User: What is the target, and where does the binder sit?

Reply: The target is the pyrimidine 5'-nucleotidase YjjG from Flavobacteriia, possibly just one domain. The site spans helices, strand residues and loops, mixing aromatic and polar side chains.

User: Here is the target: MLAINSLTTLFFDLDHTLWDFETNSAMTFQKIFNEEKINFSLERFIETYSPINHDCWKRYRNNKITHQELRVQRLERTFQALEYSCSPELLDRINQRYVDYLSDFTQLFEGTQQLLFKLGKRYEMHIITNGFDTVQYHKMNNSGLQPFFGKVFTAEGVGFKKPSPQIFEFALNDTGKKASESLMIGDSLEADVEGALNVSMQAIHFNSHGESVHNLCPIVYSMKELERLLL

And the starting minibinder, our first reference: MDLLASYTLSYLEAELEAIEEAIKKTKSEEYKKEFEEYYEKFKKKYEEIKASYPDYVPFDYEDLYKYLKSLNDKQLLKSMKNLQLFLEQ

Modelled complex:
């Protein structure tokens, strides 16, 4: 059970929590496939890509690969699994356009803006993300999220990735907030939930993409459920 | 307490500074005209909100300003349009 009465501050993950990454990513690939005239099922590509991309982010989070390796490997592994012949030149163009276009798509999970208006009246709100400075700022500005949040703590800007305690400790110190009065809301069981609990913050798991259930903290599946816990 | 007003004022301060710099730098008369129009709208809105919150304390927006300053004309105009939509809610 959350200790709601003690909370003053919410820290949100961005991707898969506020910003509907799966939808925006799919829209990005649709645009690229149209431009490059790739005659391949987008649905089948995404079904293969999503778990591979998740694995690549896990490897990056655990310092097994670099960000540059992540960007290349997730596309390479996907096309290899689909047995689609992709020249190095095409792969490079797809990768570059994905990076260029992704933050232009602005889908948020249903009810996000309405909830943030309500929460902002009661809580100080900030972002902690494993994403990169420019990309995450683009997503926030383009989707209208930026005005809701005082600070954006990125892995690139801080020098540490979730679940490492240093990024959480940095965010608490920089905002002048106590862990016991702070709540992390994120979609990753390992990075967000376990990471926050390890530094004595409270946590809510926004389970937007089918992670296993657990008893570490409350699990919600929508902004409506999140609202019921916090308001 | 209206914490959103503080964030909104700080965001407007950062945006106004970025627009002012972009007006000086842009080589496009079309973008310059757009930037000047948004600057006046946002400055007016900033003053209206600030009058309602005289005890406002600026939130540190250095990183936001650095980001906004890095945008090209097209990207900055998009930022302005998105901020306008937020303010109209």

Reply: All structures and binding changes discussed here come from computation, not laboratory measurement.

User: Evaluate the effect of binder mutation K78F on affinity.

Reply: Predicted affinity falls sharply. K78, in binder helix 4, rests against target N142, and the mutant has no reliable pose. A rigid ring may suit this polar neighbour less than flexible lysine does.

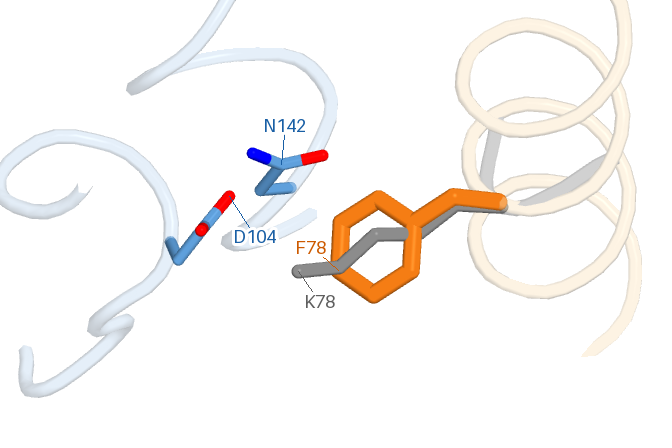
K78F overlaid on the reference pose near target D104 and N142, with the old side chain gray, the new orange and target residues blue. Only one of the repeated predictions is pictured each time, with dashes for its possible hydrogen bonds; the discussion ignores those that don't recur across predictions.

User: Is binding worse or better with L4K/L71T/Q89R?

Reply: Much worse, by prediction. L4, in helix 1, lies against target F117, G120 and F148. In the loops, L71 grazes target H138 and Q89 meets target F117. The mutant's placement is uncertain. Charges beside phenylalanines could be costly, but no mutation is isolated.

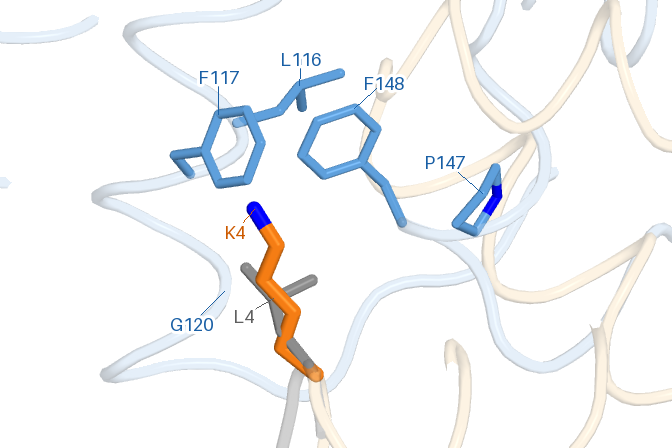
L4K overlaid on the reference pose near target F117, G120 and F148.

User: Does L4W/L68D push affinity up or down?

Reply: Down, as modelled, with no dependable pose. Tryptophan may be too bulky for leucine's place against target G120, or aspartate may disturb helix 3, where L68 only brushes target N141.

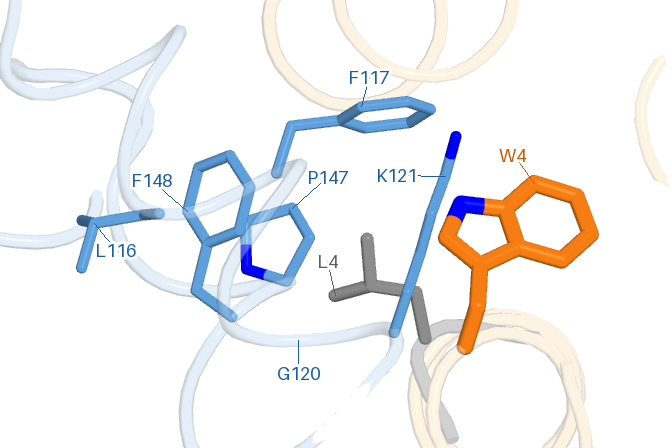
L4W beside target F117, G120 and F148.

User: Assess the effect of D60N/D63L/Y67I.

Reply: Computed affinity drops steeply. Loop residue D60 forms a salt bridge with target K151. In helix 3, D63 skims target Y137, while Y67 lies against target Y137, H138 and N141 and hydrogen-bonds to H138. The mutant, which cannot be placed confidently, gives up charges, a ring and a hydroxyl together.

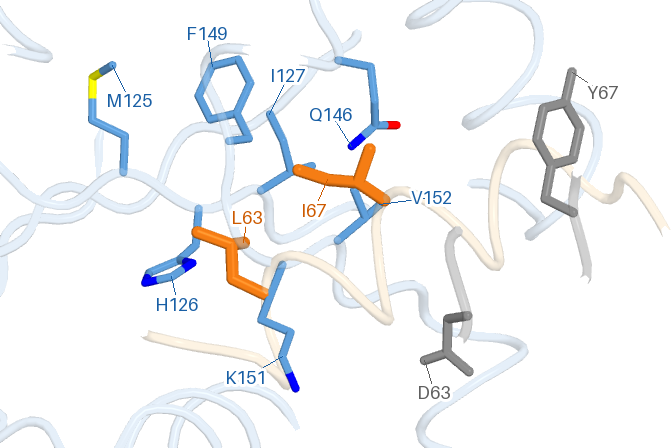
Y67I and D63L overlaid on the reference pose near target H126, F149 and K151.

User: Is F86V worse or better for binding?

Reply: Worse, the prediction says. F86, in helix 4, nestles against target F117, P147 and F148. Valine yields no clear pose and is probably too short to cover that hydrophobic patch.

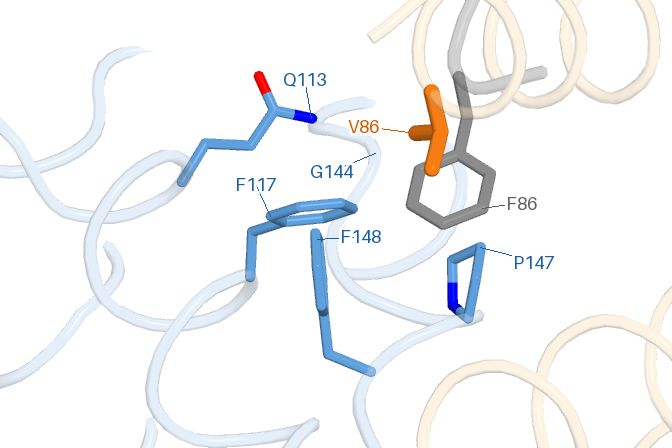
F86V beside target F117, P147 and F148.

User: Which way does L3D/F86L move affinity?

Reply: Far down, in the model, leaving the binder's position unresolved. L3, in helix 1, contacts target Y123 and E124, so aspartate might repel that glutamate. Leucine also removes the ring at 86, and either change could be responsible.

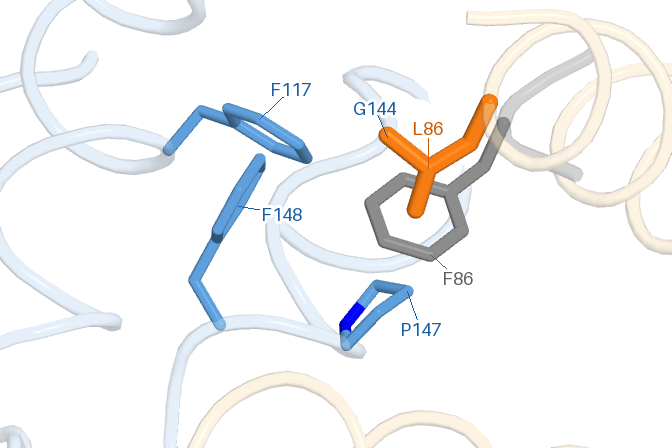
F86L beside target F117, P147 and F148.

User: Evaluate F86T.

Reply: Expected affinity decreases, and no trustworthy pose emerges. Threonine is valine-sized but more polar. Both lose on their own, suggesting that the patch around target F117 prefers a large nonpolar side chain.

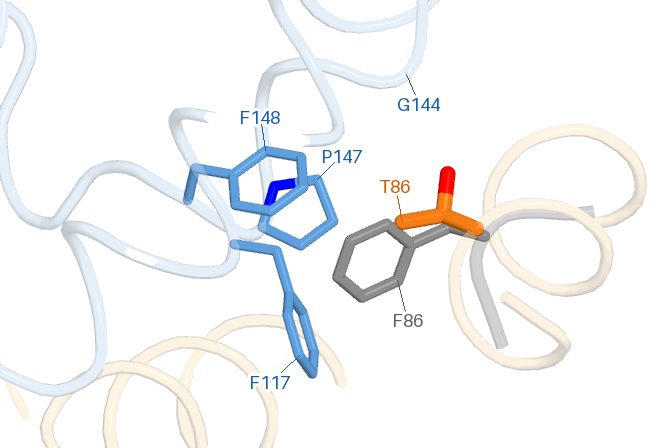
F86T beside target F117, P147 and F148.

User: Is binding worse or better with L3I/Y67L/L68E?

Reply: It is predicted to be worse, with the pose in doubt. Isoleucine changes the shape facing target Y123, leucine cannot make Y67's hydrogen bond to target H138, and glutamate adds charge near target N141. Their effects cannot be separated.

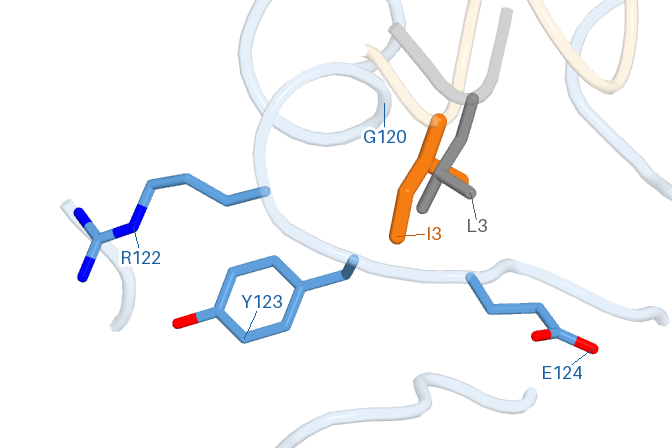
L3I beside target Y123 and E124.

User: Does Y67L/N82S send affinity up or down?

Reply: Sharply down, as computed. N82, in helix 4, hydrogen-bonds to the backbone of target N141 and N142. Serine may not reach that far, and Y67's ring and hydroxyl go too. The mutant's contacts cannot be read reliably.

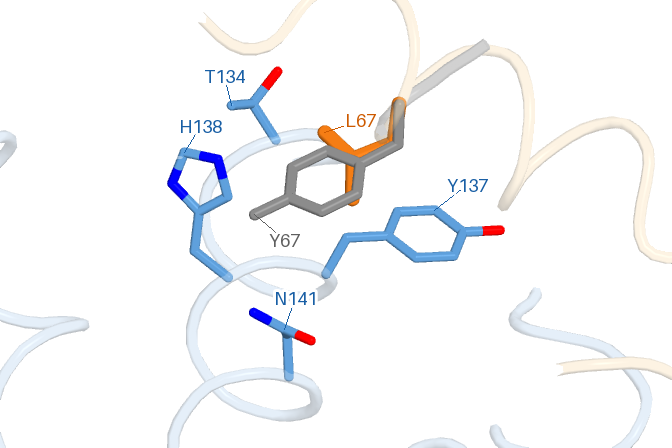
Y67L beside target Y137, H138 and N141.

User: What effect does Y7R have?

Reply: Predicted affinity rises greatly, and this mutant becomes the reference. Y7, in helix 1, contacts target E124, F148, F149 and G150 and hydrogen-bonds to the target's M125 backbone. Arginine keeps only F148, F149 and G150. Binder L3 also loses target E124, and binder Y11 loses its hydrogen bond to target N141. These losses don't explain the gain, though a long, flexible side chain may fit more easily.

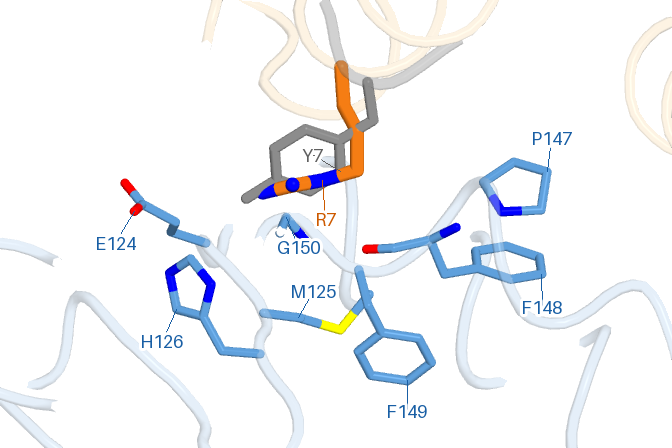
Y7R beside target E124, F148, F149 and G150.

User: Is binding worse or better with E15Q/L64N?

Reply: Better, according to the model, so both mutations join the reference. Position 15, in helix 1, has no lasting target contact either way. In helix 3, L64's packing against target Q146 becomes a hydrogen bond from N64, and binder D63 gains a salt bridge with target K151. Pairing amides plausibly helps, but E15Q may contribute.

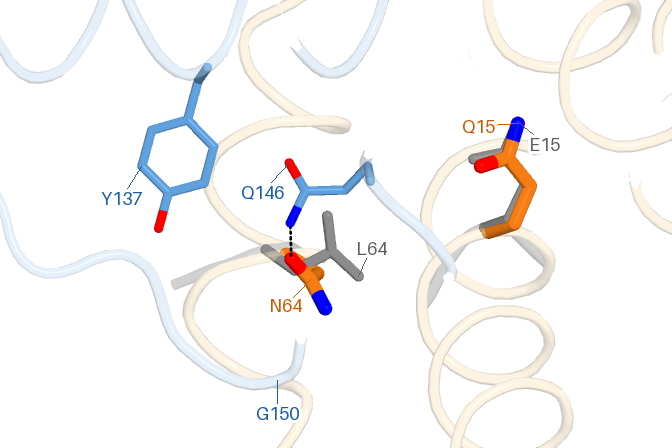
L64N and E15Q, with target Y137, Q146 and G150.

User: Does L4R/K78N/N82D push affinity up or down?

Reply: Strongly down, by prediction, with no credible pose. L4 now touches target F117, G120 and K121, with a backbone hydrogen bond to G120, so arginine could bring like charges together. Asparagine shortens the side chain facing target N142. Aspartate, unlike N82, cannot donate a side-chain hydrogen bond to the target backbone. Any of these might matter.

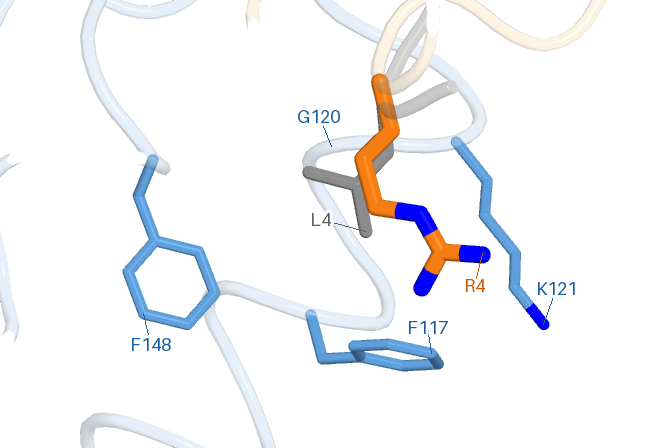
L4R beside target F117, G120, K121 and F148.

User: Evaluate E13Q/E30K/P58E.

Reply: Modelled affinity increases, and this mutant is the new reference. The positions lie in helix 1, helix 2 and a loop, and none holds a target contact before or after. Elsewhere, binder D2 meets target K121, binder Y11 hydrogen-bonds to target Q146, and binder Y67 also reaches Q146, while binder N82 leaves target G144. The effect seems indirect, perhaps through charge or conformation.

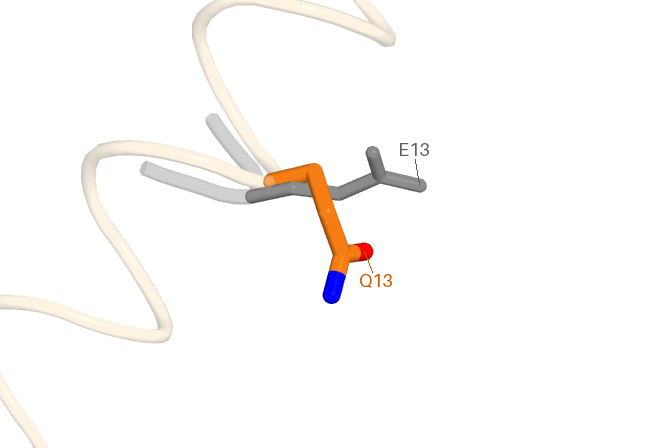
E13Q, with no target residue close enough to draw.

User: Is Q89F worse or better?

Reply: Neither; predicted binding is about the same, so the reference stands. At the binder's tip, Q89 touches target F117. Phenylalanine keeps that contact and adds target Q114, without evident benefit.

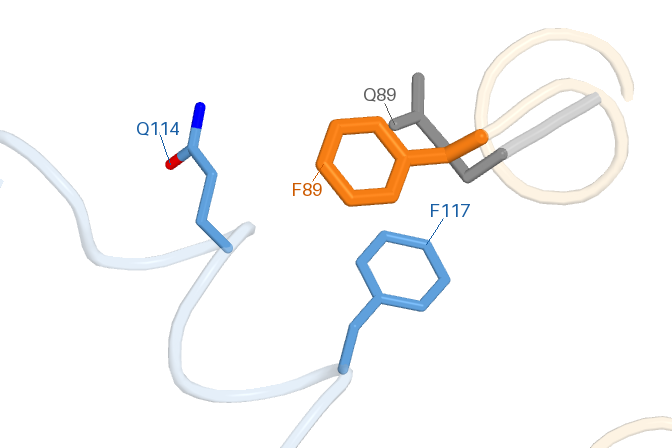
Q89F beside target Q114 and F117.

User: Which way does R7I/F59L/L71I push affinity?

Reply: Far down, in the prediction. Where R7 covers target F148, F149 and G150, isoleucine reaches only F149. Loop residue F59 touches target E124, but leucine does not, and position 71 still only grazes target H138 and N141. Binder D2, L3 and L4 lose their links to target K121, although binder N82 regains target G144. Shorter side chains may loosen helix 1's seating, but no single cause is established.

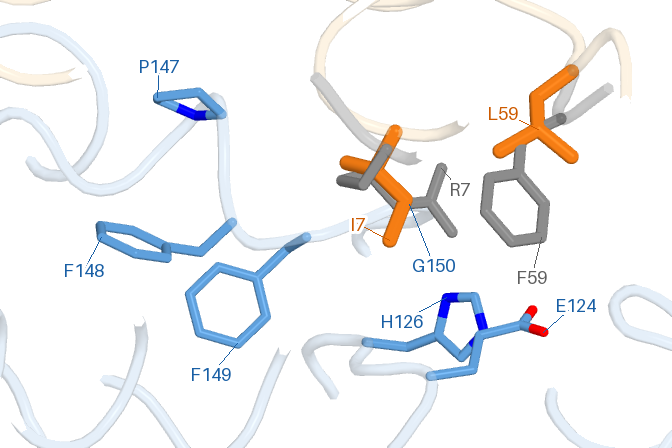
R7I and F59L beside target E124, F148, F149 and G150.

User: Which design is best overall?

Reply: The one carrying Y7R/E13Q/E15Q/E30K/P58E/L64N, with a confidently modelled interface and far better predicted binding than the start: MDLLASRTLSYLQAQLEAIEEAIKKTKSEKYKKEFEEYYEKFKKKYEEIKASYPDYVEFDYEDNYKYLKSLNDKQLLKSMKNLQLFLEQ

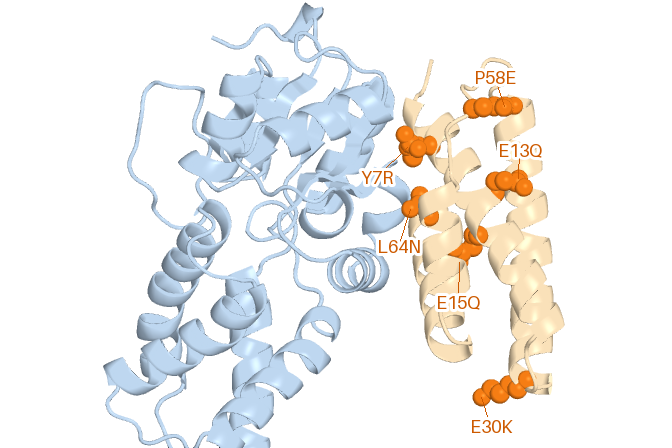
The final complex, with the target pale blue, the binder pale orange and changed side chains as orange spheres.

User: What does this target want from a binder?

Reply: The predictions favor hydrophobic cover around target F117 and F148, supplied by binder L4 and F86, with L3 against target Y123. They favor arginine at binder position 7, along target F148 to G150.

Around that, the preferred design offers polar partners: Y11 and N64 for target Q146, Y67 for target H138, S79 and N82 for target N141, K78 beside target N142, and the acidic D60 and D63 for target K151.

The clearest things to avoid are small side chains at binder position 86 and phenylalanine at 78. Charge or bulk at 4, and replacing Y67 or N82, also look unfavorable, though that evidence comes only from combined mutations.